The target is heat shock protein 15 from Alphaproteobacteria: MQDSASQSSRPDNQHVDGQRLDKWIWCARLVKTRTLATSLVEAGKIRINGERVRKASRRVRPGDVLTGAHGGRLWVVRVIDSAERRVPPSAVAGLYENLTPGSITERIRS

The starting binder is an antibody Fv: VH: QVQLQQSGAELVRPGTSVKISCKASGYILLAIRIGWVKQRPGHGLEWIGDIFPALGRTNYNEKFKGKATLTADTSSSTAYMQLSSLTSEDSAVYFCATRDLFGDYWGQGTTLTVSS VL: DIQMTQSSSSFSVSLGDRTTITCKASEDISNELAWFQQKPGNAPRLLISGDFTLETGVPSRFSGSGSGKDYTLSITSLQTEDVATYYCQQTESRPYTFGGGTKLEIK

Backbone model:
């Protein structure tokens, strides 16, 4: 979709070409800090649609499936939307659908 | 344990079709990309294509378009490759494989013999 | 498509010696190259992934090097269990093509 220019409503057009991967996972509260998000991407700990990504500026779009691993935790999410800033915990459901099964999470932790 | 378990060997006639399965245990297919590789006796390895089951997105080596069809059923954690219009050139061992965050995993291979 | 050429189809090498297996790409693949070992009756085993990363459980006598179009797998202090066929694979762009393989034999 073409960017409808700077006059567009920010929530519905600000990331039509996708949001930076590192910012997105930080905004979605999947990692604690923006710096950690960047380092995990650059360390190859994040996949978009099953492909390893090392470029923190790589764009993610609604419908993409992200996989990440850090600190013995694994998460799998489907992107719904993006945000300008880190959202409160109550708002993460607007940003992604959680696909992480309990069996994979438990396998990683053990 | 992470394992890719493929269906058993097939002996089939030319002109028929076959469907090879690749079941992923210890995985969620929503998180991985499954690739398929052909190996003929005396030949090397050929990359056929891959599928990302969460989105149903496929990529094919042009050489195998029309020959191979990749599908997946995430509810059964199984990926499939169908080979159509079989000829003796399709006789080979076929592997499914993934390289995920935790390692490189290959199925055990499925031997296909196309014989008159 | 990017073509991968392994110019030698086989080598005979003495135990304990160093050997190298070469792989040439038809275009620059930016170190996106994997090396596999395959023994008869088995699936390929990943030895080296992109940027010459040695995979877990692979002996340190294996190493990868190269740049651009030209890549090398080195095996130092060759052991009997290293008798296998070795394949390179580029992972820069689809289709992810393999070299023709190099069979390593013991004299």
């Amino acid at each position: 979709m073409q960017d409808s220019a700077s006059q567009s409503s920010r929530p519905d057009n600000q990331h039509v070409d996708g949001q930076r991967l590192d910012k997105w996972i930080w905004c979605a509260r999947l990692v604690k800090t923006r710096t950690l998000a960047t380092s995990l991407v650059e360390a190859g700990k994040i996949r978009i649609n099953g492909e390893r990504v090392r470029k923190a500026s790589r764009r993610v779009r609604p419908g993409d499936v992200l996989t990440g691993a850090h600190g013995g935790r694994l998460w799998v999410v489907r992107v719904i939307d993006s945000a300008e800033r880190r959202v409160p915990p109550s708002a993460v459901a607007g940003l992604y659908e959680n696909l992480t099964p309990g069996s994979i999470t438990e396998r990683i932790r053990s | 344990q992470v394992q890719l378990q493929q269906s058993g060997a097939e002996l089939v006639r030319p002109g028929t079709s076959v469907k090879i399965s690749c079941k992923a245990s210890g995985y969620i297919l929503l998180a991985i990309r499954i690739g398929w590789v052909k190996q003929r006796p005396g030949h090397g390895l050929e990359w056929i294509g891959d599928i990302f089951p969460a989105l149903g997105r496929t990529n094919y080596n042009e050489k195998f378009k029309g020959k191979a069809t990749l599908t997946a059923d995430t509810s059964s954690s199984t990926a499939y490759m169908q080979l159509s219009s079989l000829t003796s050139e399709d006789s080979a061992v076929y592997f499914c494989a993934t390289r995920d965050l935790f390692g490189d995993y290959w199925g055990q291979g499925t031997t296909l013999t196309v014989s008159s | 498509d990017i073509q991968m050429t392994q110019s030698s189809s086989s080598f005979s090498v003495s135990l304990g010696d160093r050997t190298t297996i070469t792989c040439k790409a038809s275009e620059d693949i930016s170190n996106e190259l994997a090396w596999f070992q395959q023994k008869p009756g088995n699936a390929p085993r990943l030895l080296i992934s992109g940027d010459f990363t040695l995979e877990t459980g692979v002996p340190s006598r294996f190493s990868g090097s190269g740049s651009g179009k030209d890549y090398t797998l080195s095996i130092t202090s060759l052991q009997t269990e290293d008798v296998a066929t070795y394949y390179c694979q580029q992972t820069e762009s689809r289709p992810y093509t393999f070299g023709g393989g190099t069979k390593l034999e013991i004299k």

The site combines strand residues, including Arg47, Val65, Thr67 and Leu74, with a loop from Asn49 to Arg52 and a hydrophobic group around Leu99 and Pro101. Binder residues are marked VH or VL, and unmarked residues belong to the target. Numbering is sequential along each chain and follows no antibody scheme.

All structures are computer models, and all effects on binding are predicted from them rather than measured. Each candidate is compared with the parent, the best design so far.

Q: What does VH p.Phe52Asn + VH p.Leu101Glu do to the starting design?

A: It is predicted to be strongly deleterious. In the parent, VH Phe52 rests against Asn49, Gly50 and Val65, while VH Leu101 lies across Lys45, Arg47 and Thr67 to Ala69. The candidate cannot be placed reliably, so its contacts are unknown. Losing two hydrophobic side chains is a plausible cause, but neither can be blamed alone.

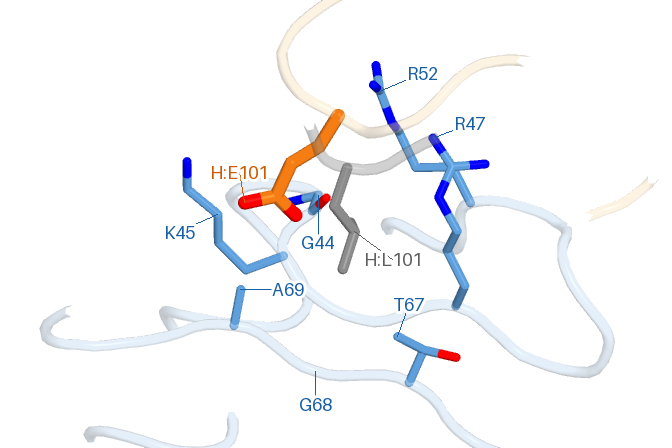
VH p.Leu101Glu is overlaid on the parent's pose near Lys45, Arg47 and Thr67, with the old side chain gray, the new one orange and target residues blue. The close-ups each come from a single predicted structure, whose polar contacts are dashed; only those that persist from model to model count as bonds in the text.

Q: How does VH p.Ala54Gly + VH p.Arg57Lys + VH p.Asp100Thr fare?

A: The modelled interaction gets stronger, and this becomes the parent. VH residue 54 trades packing against Val65 for a backbone hydrogen bond to Arg78, perhaps through glycine's flexibility. VH residue 57 loses a marginal contact with Asn49, and VH residue 100 loses its backbone bond to Arg47. Elsewhere, VL Glu32 gains a salt bridge to Arg52, VH Ile28 exchanges Ile104 for Leu99, and VH Leu55 leaves Val65. The credit belongs to the set.

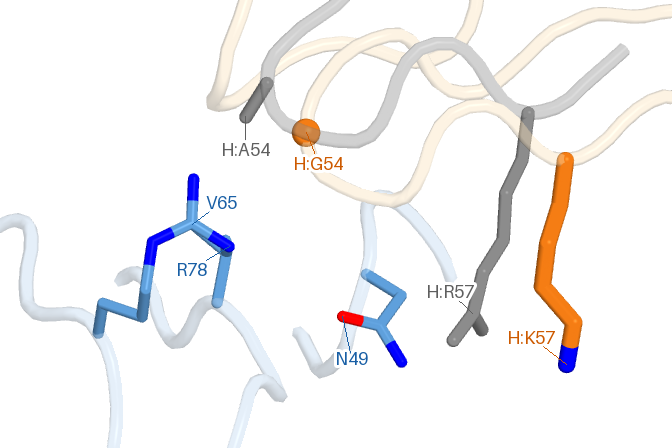
VH p.Ala54Gly and VH p.Arg57Lys are shown with Asn49, Val65 and Arg78.

Q: What follows from VH p.Leu30Ile + VH p.Thr100Asp?

A: The pair is predicted to diminish binding and is dropped. VH Ile30 settles against Leu99, which leucine only grazes, and the restored aspartate does not recover its bond to Arg47. These contacts do not explain the decline.

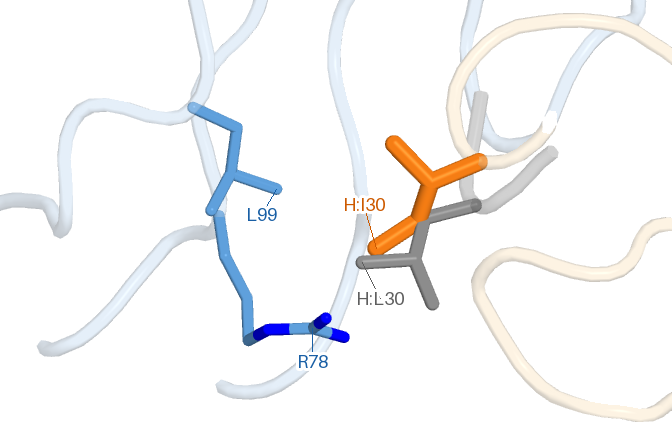
VH p.Leu30Ile appears beside Arg78 and Leu99.

Q: What is the effect of VH p.Ile28Pro + VH p.Phe102Leu?

A: It is predicted to be beneficial, and both mutations are kept. VH Pro28 retains Pro101 but gives up Val76 and Leu99, the latter now covered by VH Leu30. VH Leu102 meets Leu74 and Ile108 just as phenylalanine does. Proline may steady its loop, though the two contributions cannot be separated.

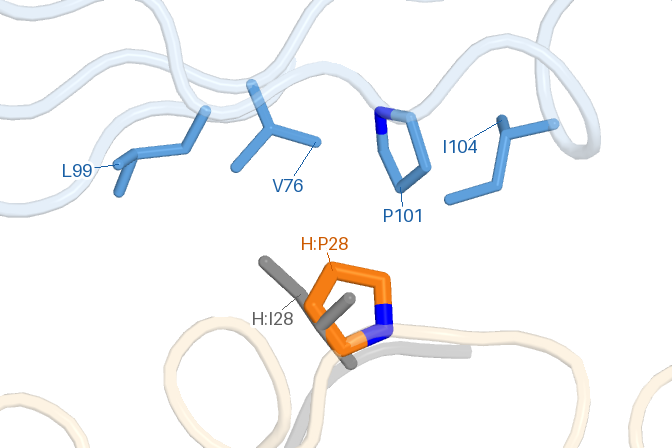
VH p.Ile28Pro is drawn with Val76, Leu99, Pro101 and Ile104.

Q: How does VH p.Phe52Gln + VL p.Glu32His compare with the parent?

A: The modelled interaction gets much weaker, so the parent stays. VH Gln52 bonds to the Asn49 backbone and touches Glu51, but lacks the ring's packing against Gly50 and Val65. VL His32 loses the Arg52 salt bridge. Hydrogen bonds from VH Arg33 and VH Gly54 also disappear, and new contacts by VH Ala31 and VH Leu102 apparently cannot compensate.

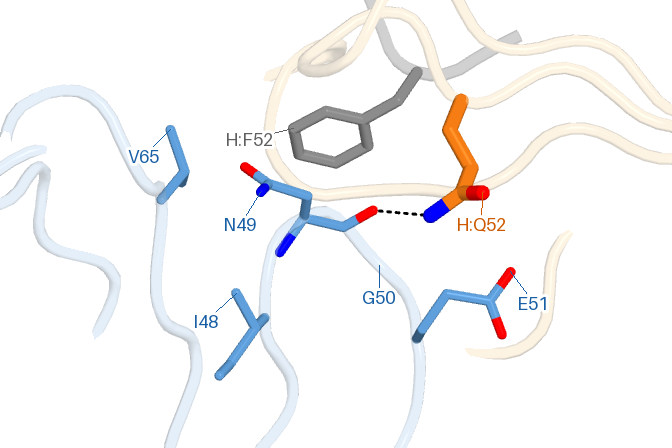
VH p.Phe52Gln is shown with Asn49, Gly50, Glu51 and Val65.

Q: What happens with VH p.Leu55Asn + VH p.Leu101Asn?

A: This candidate is predicted to boost binding and becomes the parent. VH Asn101 keeps most of leucine's packing and adds hydrogen bonds to Thr67 and the Lys45 backbone. An amide of similar size probably suits these polar partners. However, the candidate also carries VH Asn55, which only brushes Asn49 where leucine packs, so the cause is not isolated. The bond from VH Gly54 to Arg78 is lost.

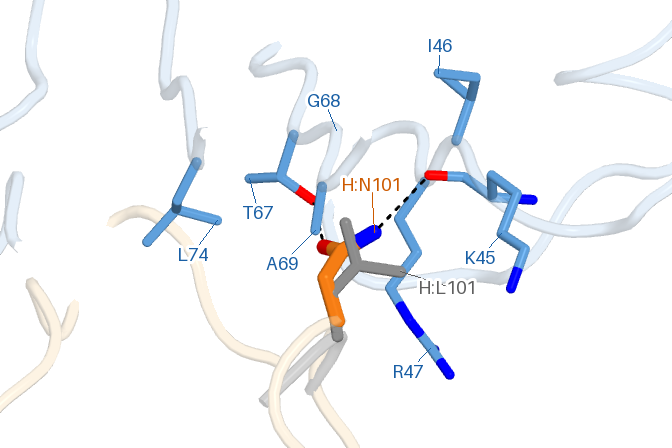
VH p.Leu101Asn appears among Lys45, Arg47, Thr67, Gly68 and Ala69.

Q: What about VH p.Ala31Ile + VH p.Arg33Thr?

A: The pair is predicted to be strongly deleterious and is discarded. VH Ile31 packs more extensively than alanine, reaching Val65, Val76, Leu99 and Pro101. But short, uncharged VH Thr33 loses arginine's salt bridge to Glu51 and its bond to the Asn49 backbone, and VH Asn101 loses its bond to Thr67. The polar losses seem to outweigh the hydrophobic gains.

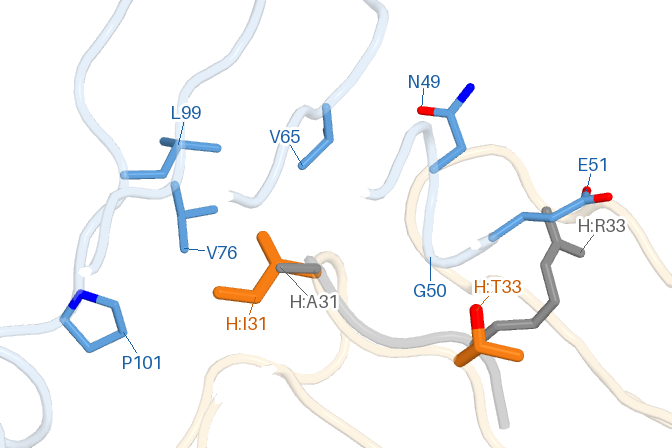
VH p.Ala31Ile and VH p.Arg33Thr are drawn with Asn49, Glu51, Val65, Val76 and Leu99.

Q: What does VH p.Tyr27Asp + VH p.Arg33His do?

A: It is predicted to diminish binding sharply, and the parent stands. No reliable binding arrangement emerges. In the parent, VH Tyr27 leans on Leu74, a poor partner for aspartate, and VH Arg33 pairs with Glu51, a role that shorter, mostly neutral histidine is unlikely to fill. Either change could matter.

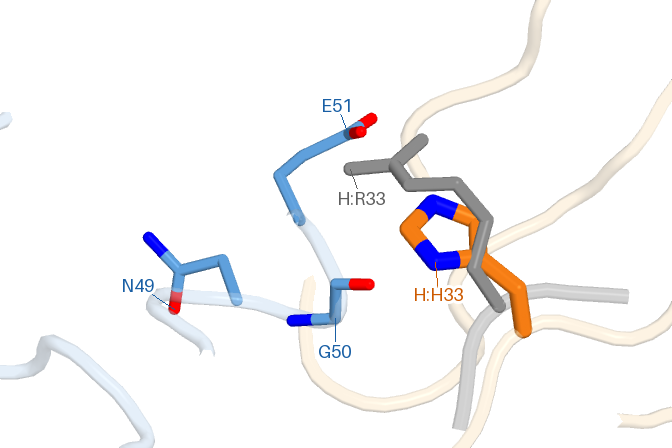
VH p.Arg33His is shown beside Asn49, Gly50 and Glu51.

Q: How does VH p.Phe52Ser + VH p.Gly54Asn turn out?

A: It is predicted to be neutral and is not adopted. Serine gives up the ring's packing, and VH Arg33 loses its bond to Asn49. Meanwhile, VH Asn54 hydrogen-bonds to Asn49, Arg78 and the Gly63 backbone and covers Val65, and VH Ala31 gains a backbone bond to Gly50. These gains may offset the missing ring.

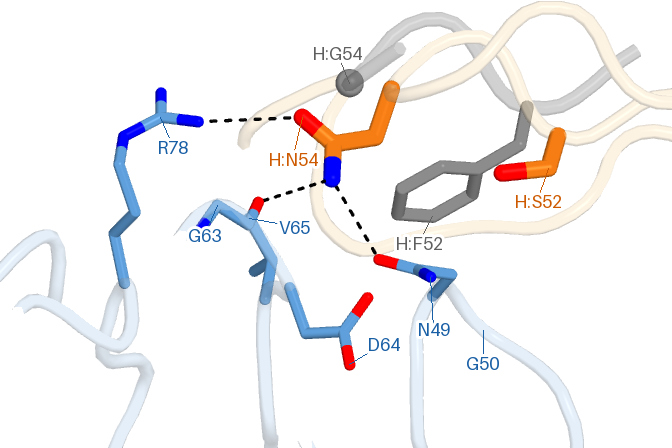
VH p.Phe52Ser and VH p.Gly54Asn appear with Asn49, Gly63, Val65 and Arg78.

Q: What results from VH p.Leu30Gln + VL p.Arg94Ser?

A: The modelled interaction gets weaker, and neither mutation is kept. VH Gln30 holds Leu99 but loses Val65, while VL Ser94 cannot reproduce arginine's salt bridge to Glu51. Both the packing and the charge pair may contribute.

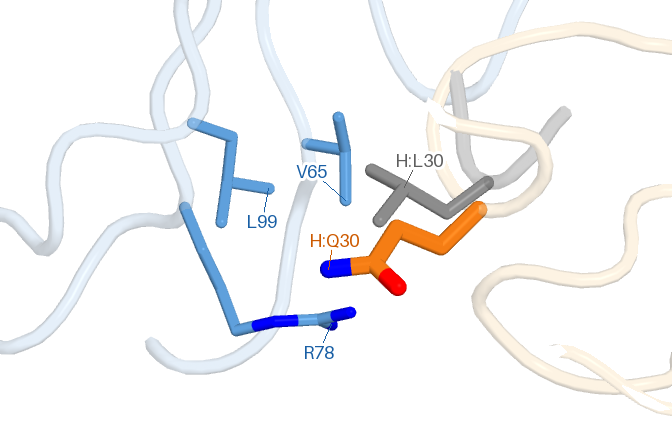
VH p.Leu30Gln is drawn near Val65, Arg78 and Leu99.

Q: How does VH p.Tyr27Thr + VH p.Phe52Tyr fare?

A: It is predicted to be deleterious, leaving the parent in place. VH Thr27 no longer reaches Leu74. VH Tyr52 keeps Asn49 but loses Gly50 and Val65, possibly because the added hydroxyl shifts the ring. Both positions thus give up a hydrophobic partner, although VH Ala31 picks up Val76.

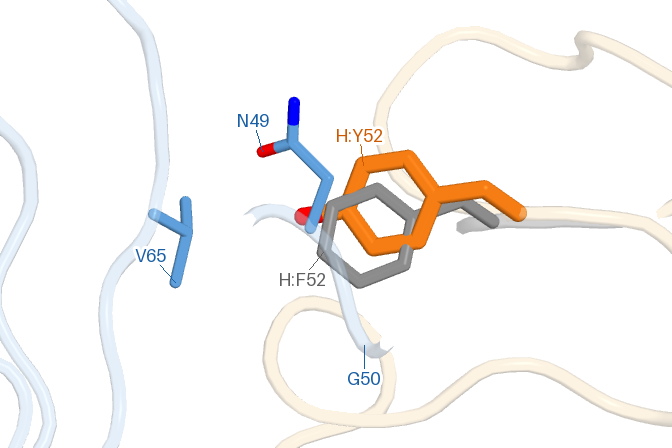
VH p.Phe52Tyr is shown with Asn49, Gly50 and Val65.

Q: What is the outcome of VH p.Phe52Met + VL p.Glu32Arg?

A: The pair is predicted to diminish binding and is set aside. Methionine preserves contact with Asn49 and Val65 but misses Gly50, whose exposed backbone may suit a flat ring. VL Arg32 loses the salt bridge, as expected when a positive residue replaces the acidic partner of Arg52.

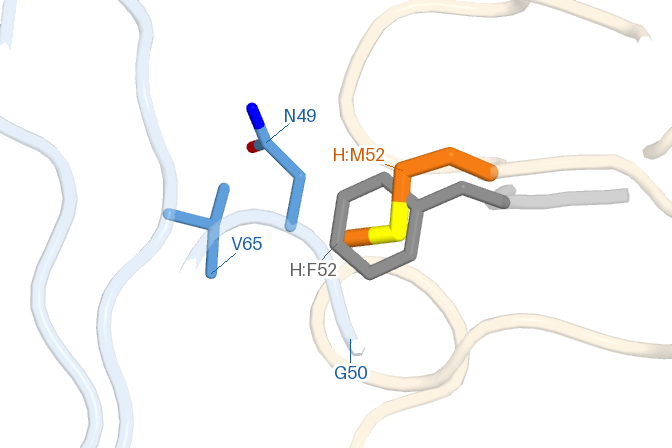
VH p.Phe52Met appears beside Asn49, Gly50 and Val65.

Q: What happens with VH p.Leu30Ile + VH p.Asn101His + VL p.Tyr96Trp?

A: The modelled interaction gets weaker, so the parent remains. VH His101 keeps the Thr67 hydrogen bond and reaches Leu74, but no longer bonds to the Lys45 backbone. VH Ile30 loses Val65, and VL Trp96 loses a faint contact with Glu51. The missing backbone bond is one possible cause.

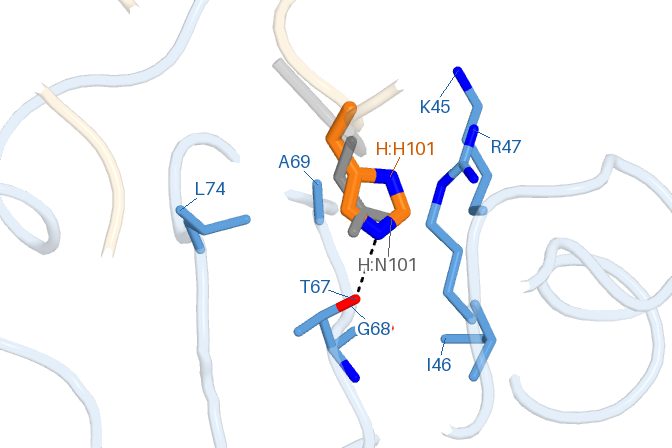
VH p.Asn101His is drawn among Lys45, Arg47, Thr67 and Leu74.

Q: What about VH p.Leu30Ile + VL p.Phe52Asn?

A: This is predicted to be neutral, and the parent is retained. VH Ile30 again keeps Leu99 without Val65, while VL residue 52 makes no lasting contact in either form. Isoleucine therefore looks tolerable, suggesting that its companion mutations account for the two earlier declines involving it.

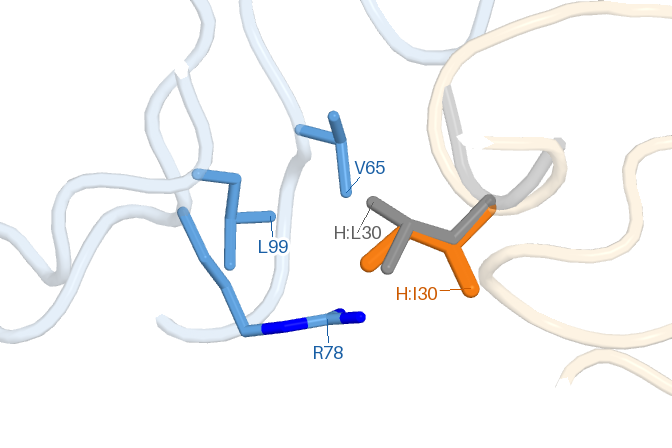
VH p.Leu30Ile is shown with Val65, Arg78 and Leu99.

Q: What is the effect of VL p.Leu33Val + VL p.Asp51Gly?

A: The modelled interaction is essentially unchanged, and the parent stays. VL residue 33 has no stable target contact before or after. VL Gly51 gives up a salt bridge to Arg54, which suggests that this particular charge pair adds little.

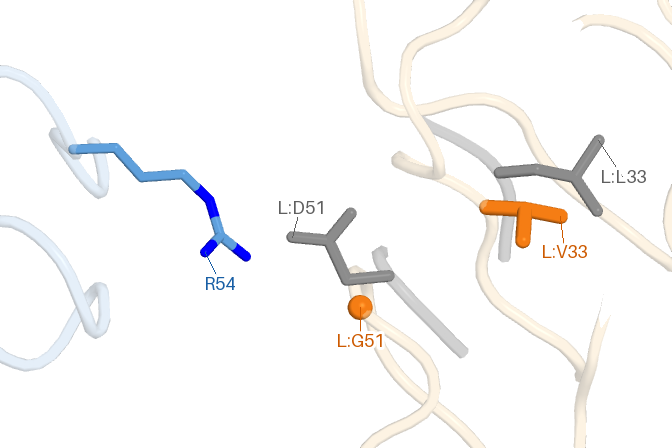
VL p.Leu33Val and VL p.Asp51Gly appear with Arg54.

The best design overall is the candidate that introduces VH p.Leu55Asn + VH p.Leu101Asn: VH: QVQLQQSGAELVRPGTSVKISCKASGYPLLAIRIGWVKQRPGHGLEWIGDIFPGNGKTNYNEKFKGKATLTADTSSSTAYMQLSSLTSEDSAVYFCATRTNLGDYWGQGTTLTVSS VL: DIQMTQSSSSFSVSLGDRTTITCKASEDISNELAWFQQKPGNAPRLLISGDFTLETGVPSRFSGSGSGKDYTLSITSLQTEDVATYYCQQTESRPYTFGGGTKLEIK

It also inherits VH p.Ile28Pro + VH p.Ala54Gly + VH p.Arg57Lys + VH p.Asp100Thr + VH p.Phe102Leu. Its interface is modelled with confidence, and its predicted binding is much stronger than that of the starting design.

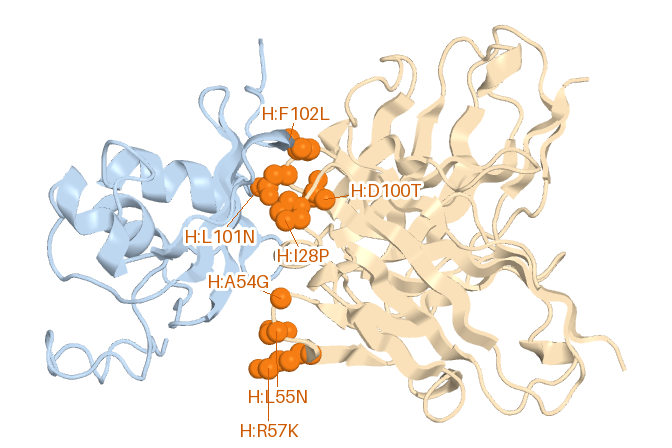
The whole final complex shows the target in pale blue and the binder in pale orange, with side chains that differ from the start as orange spheres.

For this target, the predictions favor complementary charges along the Asn49 to Arg52 loop: VH Arg33 and VL Arg94 for Glu51, and VL Glu32 for Arg52. Beside them, they favor VH Phe52 lying over Asn49, Gly50 and Val65. Near the strands, the preferred design uses a compact amide, VH Asn101, to bond with Thr67 and the Lys45 backbone, while the backbone of VH Arg99 holds Arg47. Hydrophobic packing completes the interface, with VH Tyr27 and VH Leu102 on Leu74, VH Pro28 on Pro101, and leucine or isoleucine at VH position 30 on Leu99.

The predictions disfavor candidates that remove or reverse the charges facing Glu51 and Arg52, or that place glutamate or histidine at VH position 101. Replacing VH Phe52 breaks even only when VH Asn54 supplies contacts nearby, whereas the salt bridge to Arg54 appears dispensable. Because every candidate combines mutations, each of these single-position preferences remains an inference.